# Tuning a nanobody against a Catonella acetyltransferase

The target is a GNAT-family acetyltransferase from Catonella, possibly just one domain of the protein.

Target sequence: MGTFLSGIKQNLCSNSLVLIKPIEDETDLWYAVEECKITSEQMEYVNPASFSVGRAYLAPENNVPCVIYNNENKRVGFISFRKIVLNKKGFNWSFFIDKNYQNKGLGRATAECAIKTLQKLDSNMPIFLTTEQNNELAQRLYII

Starting nanobody: EVQLVESGGGLVQAGGSLRLSCVASGITDDLFLMAWYRQPPGNERDWVATIFDDTTYYADSVKGRFTVSRDNAKNTLYLQMNSLEPEDTATYYCWDVLNNIWGQGTLVTVSS

Folding the sequences together gives this model.
């Protein structure tokens, strides 16, 4: 089965700081939706995890919500991988680190791991990085 | 909080060179994932280049002419622009992708 979820799982990387795991139980779901917090200012630039999980319910072939763990096996953040299939094909993500774990290199480590995962999945697909705050800022970064 | 300030723009003749600077202040992540964009007059903001760790990526329109670099000791991102053409005229912005912070921009005008 060549699902987006199975492709993500087969190509997930870890590094010395983080491990990314797809949400497959209620404990990780509860953490992502209810316990993982960011500042009010940061909420302006990222969708809540509940919205990303809702997208995965509506379109599981194109969305994989995950929990980020640190090297002490603590839940420290949320990331959702997205496959964009309309207009301009590519990968996207939305992620944030729990405010209690920020400024410890976890954002950088997550970005490294996520980019490598998506590149291993399909090296010919661009990775788009956007914000949801302003429609005029829907410009995207190509990494391929 | 990170703040970004671009500089180095100006008027230059076609075929000339400029180096833009983007100085980061506040707490940074070593400018790990940064990008340059440009906005030509009356147009949308276009991607120019990205630096991800030590790897650089360029739009086709600037490959071979533009080079991104950084100096972590100075918390500064650079864009070296060579062989400038009138279509390179734009306001150039740096973007810290992980912090979602943009600079104010610096205007580059390339005259024929």
């Amino acid at each position: 089965m060549g699902t987006f979820l199975s492709g993500i799982k087969q190509n997930l990387c870890s590094n010395s700081l983080v491990l990314i795991k797809p949400i497959e139980d209620e404990t990780d779901l509860w953490y992502a939706v209810e316990e993982c917090k960011i500042t009010s200012e940061q909420m302006e630039y990222v969708n809540p995890a509940s919205f990303s999980v809702g997208r995965a319910y509506l379109a599981p072939e194109n969305n994989v919500p995950c929990v980020i763990y640190n090297n002490e096996n603590k839940r420290v953040g949320f990331i959702s991988f997205r496959k964009i299939v309309l207009n301009k094909k590519g990968f996207n993500w939305s992620f944030f680190i729990d405010k209690n774990y920020q400024n410890k290199g976890l954002g950088r480590a997550t970005a490294e791991c996520a980019i490598k995962t998506l590149q291993k999945l399909d090296s010919n697909m661009p990775i788009f990085l956007t914000t949801e705050q302003n429609n005029e800022l829907a410009q995207r970064l190509y990494i391929i | 909080e990170v703040q970004l300030v671009e500089s180095g723009g100006g008027l230059v003749q076609a075929g000339g060179s400029l180096r833009l600077s983007c100085v980061a202040s506040g707490i940074t992540d070593d400018l790990f994932l940064m990008a340059w964009y440009r906005q030509p007059p009356g147009n949308e903001r276009d991607w120019v280049a990205t630096i991800f760790d030590d790897t650089t990526y360029y739009a086709d329109s600037v490959k071979g002419r533009f080079t991104v670099s950084r100096d972590n000791a100075k918390n500064t991102l650079y864009l070296q622009m060579n062989s400038l053409e009138p279509e390179d005229t734009a306001t150039y912005y740096c973007w810290d992708v992980l912090n979602n912070i943009w600079g104010q921009g610096t205007l580059v005008t390339v005259s024929s």

The site spans the target's helical residues Q42, Y45 and R108 through I115, along with strand residues such as F95, L129, L141 and I143. Numbering is sequential along each chain, not an antibody scheme.

Structures and binding changes alike come from a prediction model, with nothing measured at the bench. Each mutant is built on, and compared with, the best so far: the working design. Substitutions are always in the nanobody.

## The CDR loops and the target's helix and strands

Problem: What does A35S/T50F, spanning CDR1 and CDR2, do?

Solution: Computed binding goes down. A35 grazed target L141 and T50 packed against it. The model cannot place the mutant confidently, and neither substitution can be singled out.

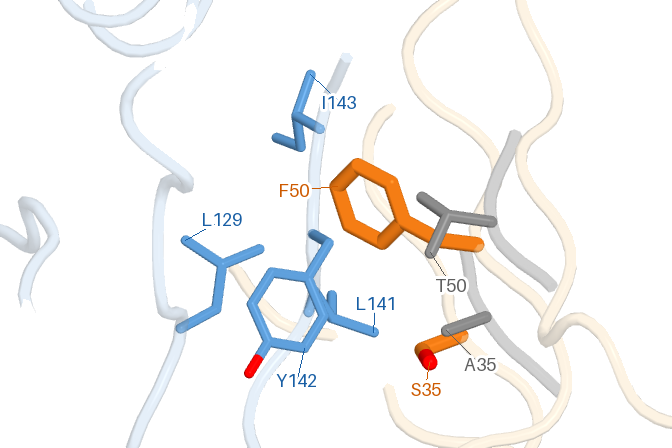
A35S/T50F near target L129, L141 and I143, with old side chains gray, new ones orange and target residues blue. In every panel, a dashed line is a polar contact in that particular model; the text goes by what most predictions agree on, which may be fewer bonds.

Problem: How does D29G/D30L in CDR1 fare?

Solution: It is inferior by the score, with no reliable pose. D29 lightly touched target R108 and D30 formed a salt bridge with it, so removing both negative charges may be the cost.

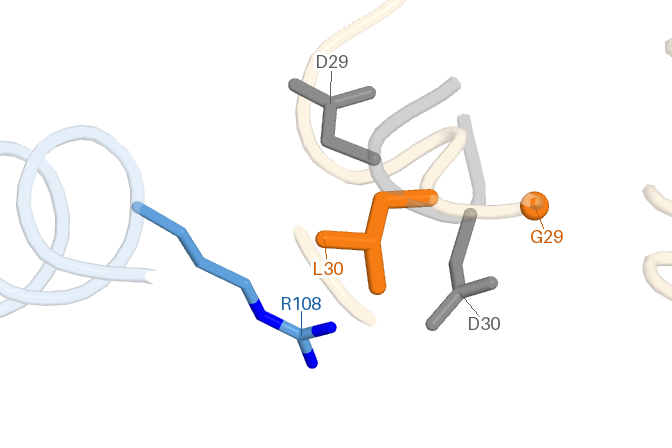
D29G/D30L, overlaid on the earlier pose, near target R108.

Problem: What about D30E/D53E, in CDR1 and CDR2?

Solution: The predicted effect is neutral, and the working design stays. Both aspartates paired with target R108. Glutamate keeps their charge, but the pose is too uncertain to say whether the bridges survive.

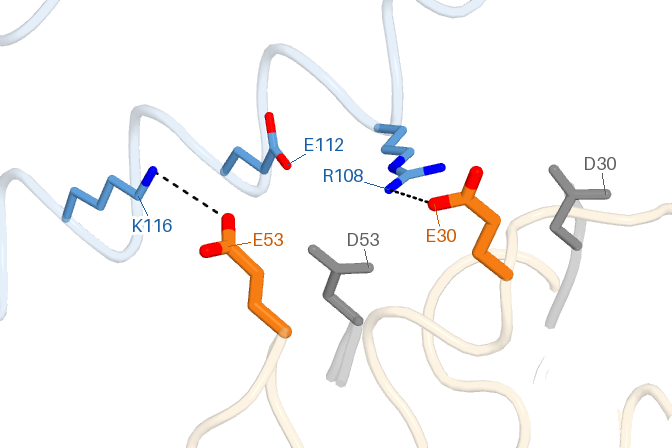
D30E/D53E near target R108 and E112.

Problem: How does CDR3 respond to V97I/L98M?

Solution: The pair is predicted to diminish binding. V97 brushed target L129 and L141, while L98 rested on target F95 and A111. Both replacements remain hydrophobic, so shape may matter, though no dependable pose emerges.

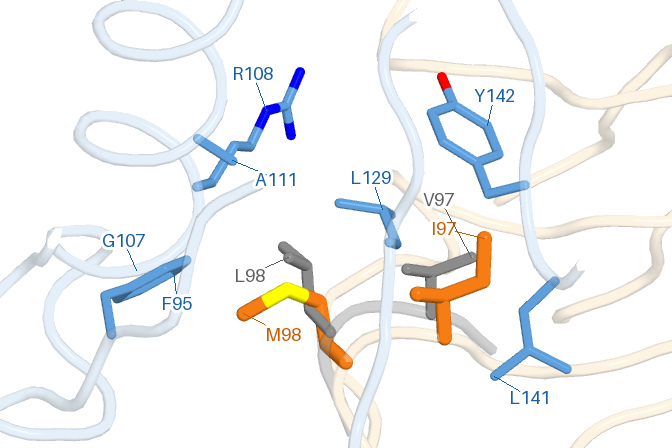
V97I/L98M near target F95, A111, L129 and L141.

Problem: What happens with T50F/F52W/Y57T in CDR2?

Solution: Computed binding goes up, and this becomes the working design. F50 keeps threonine's contact with target L141 and adds L129. W52 holds target I115 and trades E112 for I143, while T57 lets go of target I143 and I144. The pose shifts, separating D53 from target R108 and from the like-charged E112. Larger aromatics plausibly suit this hydrophobic surface, but the three substitutions share the credit.

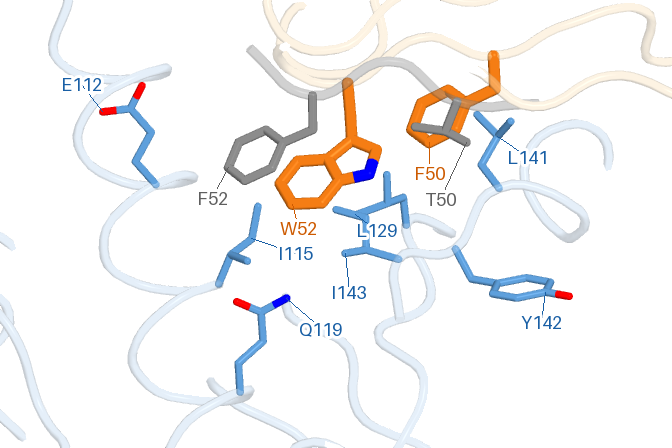
T50F/F52W near target I115, L129, L141 and I143.

Problem: What follows from W52F/T57Y in CDR2 together with V97I?

Solution: The predicted effect is strongly negative, and the pose becomes uncertain. T57 and V97 had little target contact, so shrinking W52, which lay against target I115 and I143, is a plausible but unisolated cause.

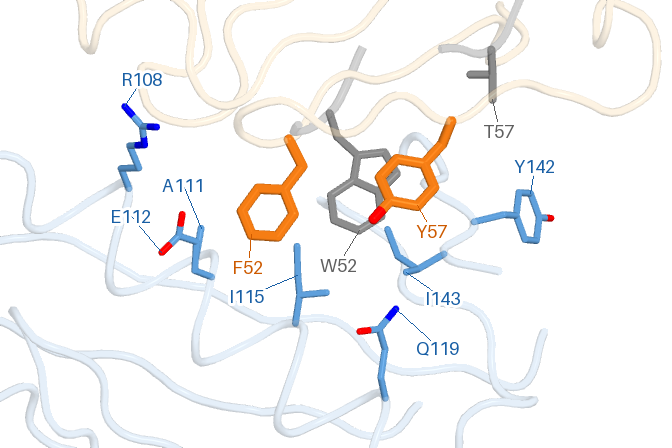
W52F/T57Y near target I115 and I143.

Problem: What does T28Q do in CDR1?

Solution: Computed binding falls sharply, with no trustworthy pose. T28 has no persistent target contact in the working design, so the contacts leave this unexplained.

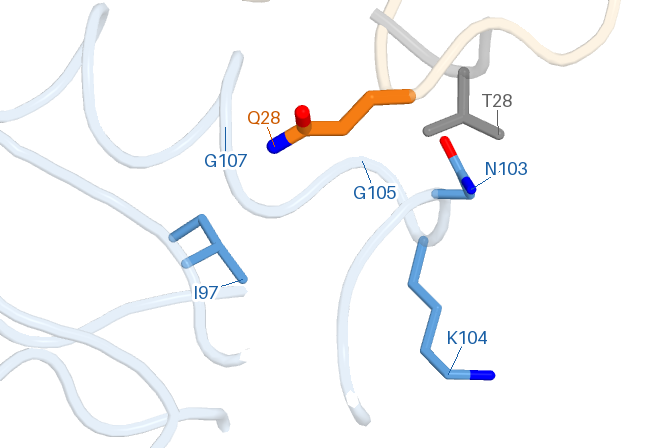
T28Q, overlaid on the earlier pose, near target N103 and K104.

## Position 100 and the CDR1 and CDR2 contacts

Problem: How does N100F in CDR3 compare?

Solution: It is superior by the score and is carried forward. Asparagine packed only on target Y45, whereas phenylalanine also reaches Q42, V46 and F96. The nanobody's W95 and W102 now meet target Y45 too. This lone substitution suggests that the largely nonpolar patch favors a hydrophobic partner.

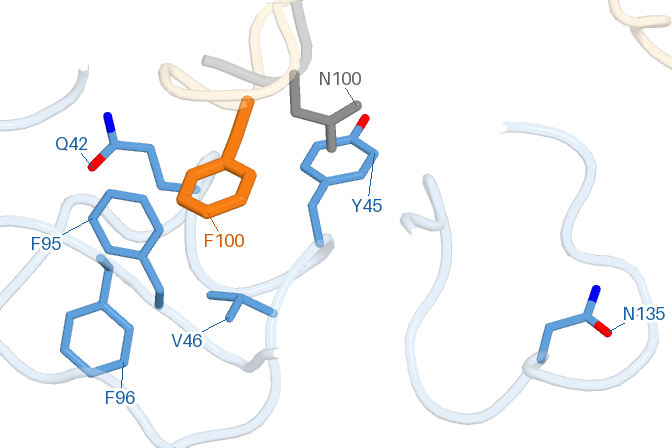
N100F near target Q42, Y45, V46 and F96.

Problem: What about D29I in CDR1 combined with F100W?

Solution: The mutant is far inferior by the score. W100 touches the same target residues as phenylalanine, but I29 loses aspartate's packing on target G107 and R108. Losing an acid beside that arginine may hurt, although tryptophan's bulk could also contribute.

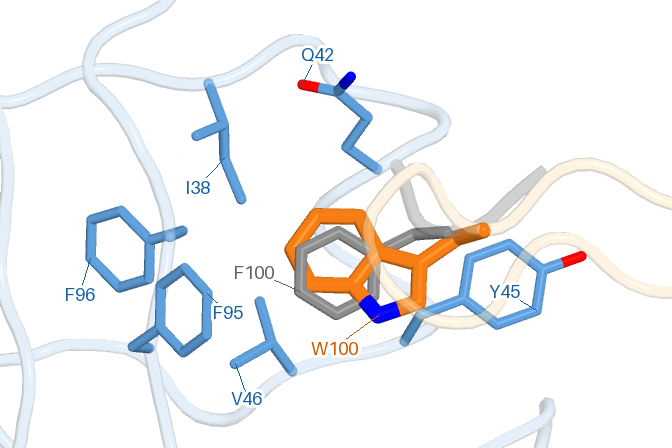
F100W near target Q42, Y45, V46 and F96.

Problem: How does F32L/F50W/F100L, touching all three CDRs, fare?

Solution: Computed binding drops steeply. F32 covered target R108, A111, E112 and I115, while L32 keeps only R108. W50 reaches nothing new, and L100 loses target F96. Thinner packing may be responsible, even though W52 gains target A111 and E112.

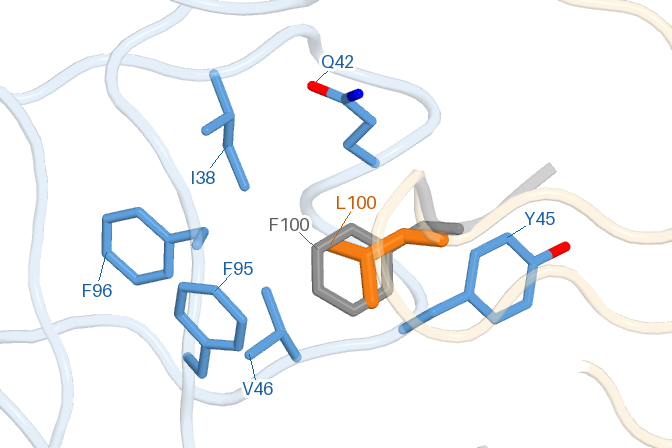
F100L near target Q42, Y45, V46 and F96.

Problem: What is the effect of L33Q in CDR1?

Solution: It is predicted to diminish binding greatly. L33 skimmed target W93, A111, L129 and I143. A polar amide may sit poorly among these nonpolar residues, but no confident pose is available to check.

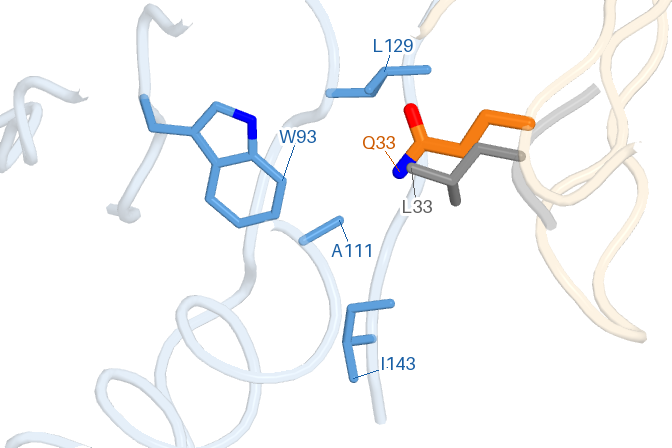
L33Q near target W93, A111, L129 and I143.

Problem: And L33G paired with F100I?

Solution: The pair is predicted to boost binding and becomes the working design. G33 gives up leucine's light contacts, and W52 adds target A111 and L129, perhaps using the vacated space. I100 keeps target Q42, Y45 and V46 without F96, so that contact appears dispensable. Neither substitution is tested alone.

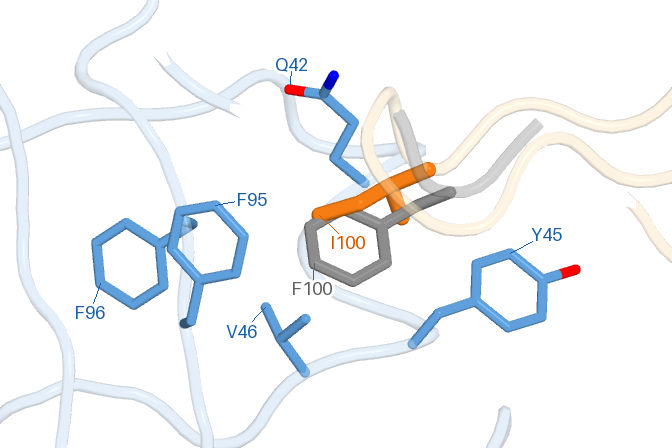
F100I near target Q42, Y45, V46 and F96.

## CDR3 and the rim near target N103

Problem: What does G26D/N99D, in CDR1 and CDR3, do?

Solution: The predicted effect is heavily negative. Position 26 still grazes target N103, and position 99 keeps its backbone hydrogen bond to target Q42. Framework W47 loses target Q139 and L141, but the local contacts do not explain the drop.

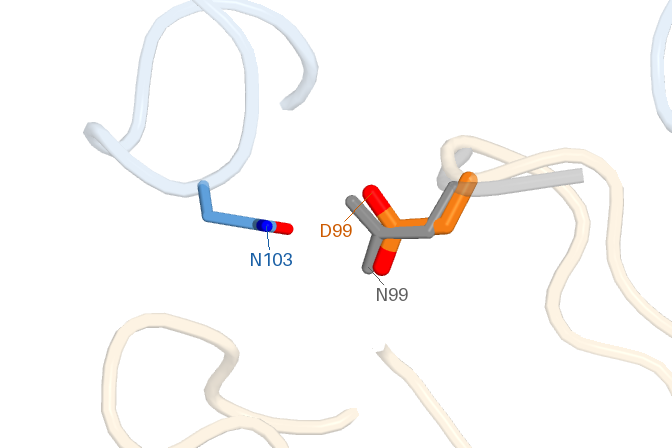
N99D, with target N103 drawn.

Problem: How does L98R in CDR3 fare?

Solution: It is much inferior by the score, and its placement is unreliable. L98 packed on target F95 and R108. Arginine would put a positive charge beside another, which probably disfavors it.

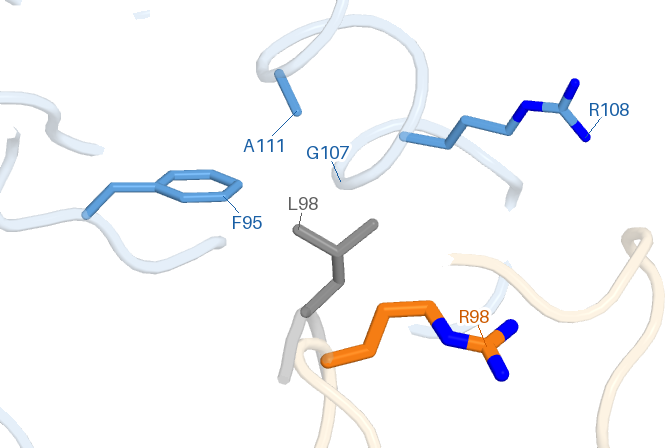
L98R, overlaid on the earlier pose, near target F95 and R108.

Problem: What happens with G33F/W52F/I100N, one substitution per CDR?

Solution: Computed binding plunges, leaving no credible pose. W52 spanned target A111, I115, L129 and I143, and I100 covered target Q42, Y45 and V46. Both positions give up hydrophobic surface, while F33 may crowd a spot that glycine left open. Their shares cannot be separated.

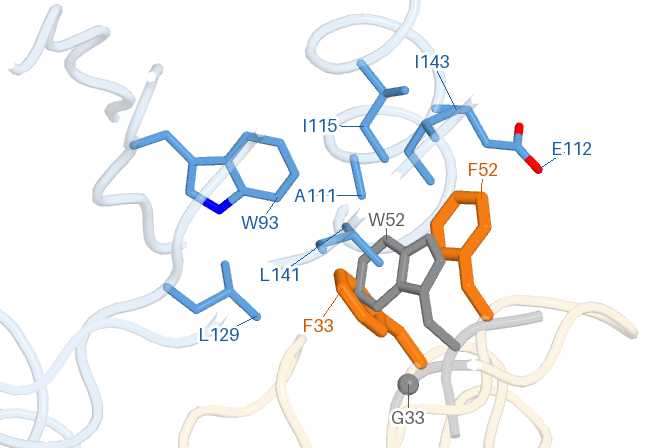
G33F/W52F near target A111, I115, L129 and I143.

Problem: What about L98N/I100L in CDR3?

Solution: A large loss of binding is predicted, with the pose unresolved. L100 remains hydrophobic, whereas N98 puts a short polar group where leucine met target F95 and R108. That may be the greater cost, though it is not isolated.

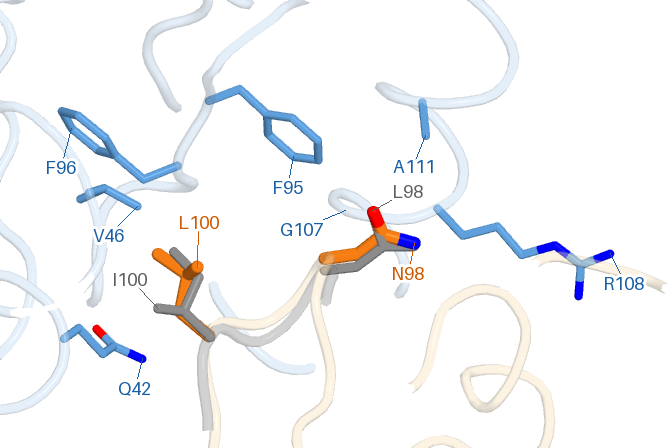
L98N/I100L near target Q42, V46, F95 and R108.

Problem: How does G26K/T28Y in CDR1 fare alongside N99D?

Solution: Computed binding goes far down. In the working design, T28 hydrogen-bonds to the backbone of target N103, while Y28 only packs against that residue. K26 and D99 keep their predecessors' contacts, but the pose shifts. The lost bond may contribute, as may N99D, present in both this mutant and G26D/N99D.

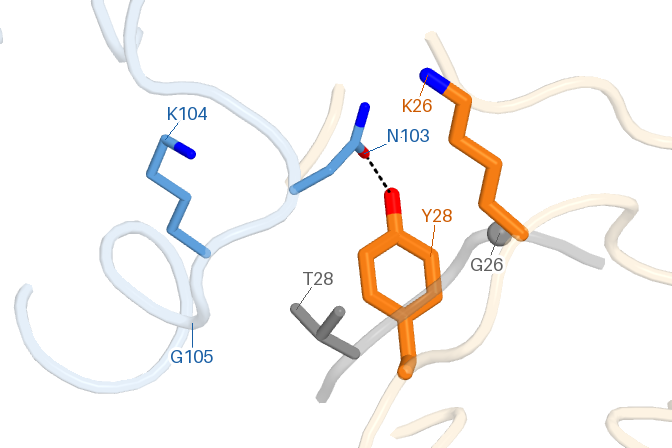
G26K/T28Y near target N103 and K104.

Problem: What does T28S do in CDR1?

Solution: The score is essentially unchanged, so T28 stays. Serine makes no lasting target contact, suggesting that the hydrogen bond to target N103 matters little and that the losses with glutamine or tyrosine may instead reflect size.

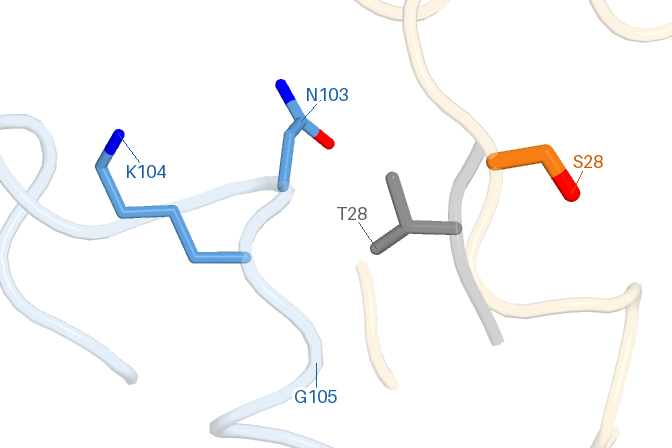
T28S near target N103 and K104.

## The whole interface

The best design carries L33G/T50F/F52W/Y57T/N100I. It is far superior to the start by the score, and its predicted interface is confident.

Final nanobody: EVQLVESGGGLVQAGGSLRLSCVASGITDDLFGMAWYRQPPGNERDWVAFIWDDTTTYADSVKGRFTVSRDNAKNTLYLQMNSLEPEDTATYYCWDVLNIIWGQGTLVTVSS

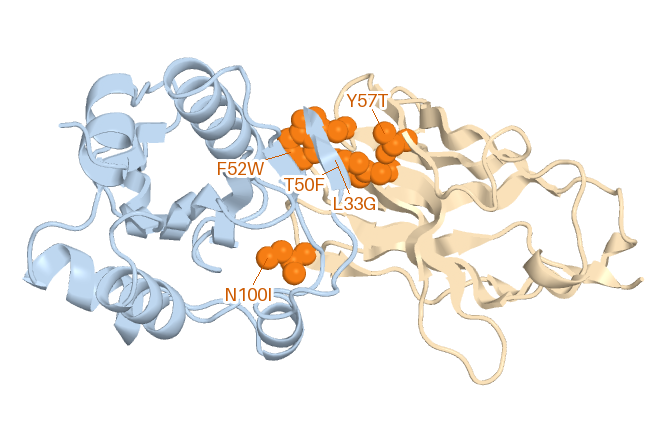
The final complex, with the target pale blue, the nanobody pale orange and side chains that differ from the start as orange spheres.

The predictions favor hydrophobic coverage of the target's nonpolar patches. In the nanobody, that means W52 against target A111, I115, L129 and I143, F50 against target L141 and I143, and isoleucine or phenylalanine at 100 against target Q42, Y45 and V46. Glycine at 33 may leave room for W52.

Around target R108, they favor an acidic D30 for the salt bridge, with F32 and L98 packing alongside and L98 also reaching target F95. Nanobody residues Y37 and W95 on target T131, W47 on target L141 and W102 on target Y45 support the interface, though none is varied here.

The predictions argue against large side chains at 28, glutamine at 33, and charged or polar residues at 98. Removing CDR1's acids, shrinking W52 and introducing D99 also look risky, although those substitutions appear only in combinations.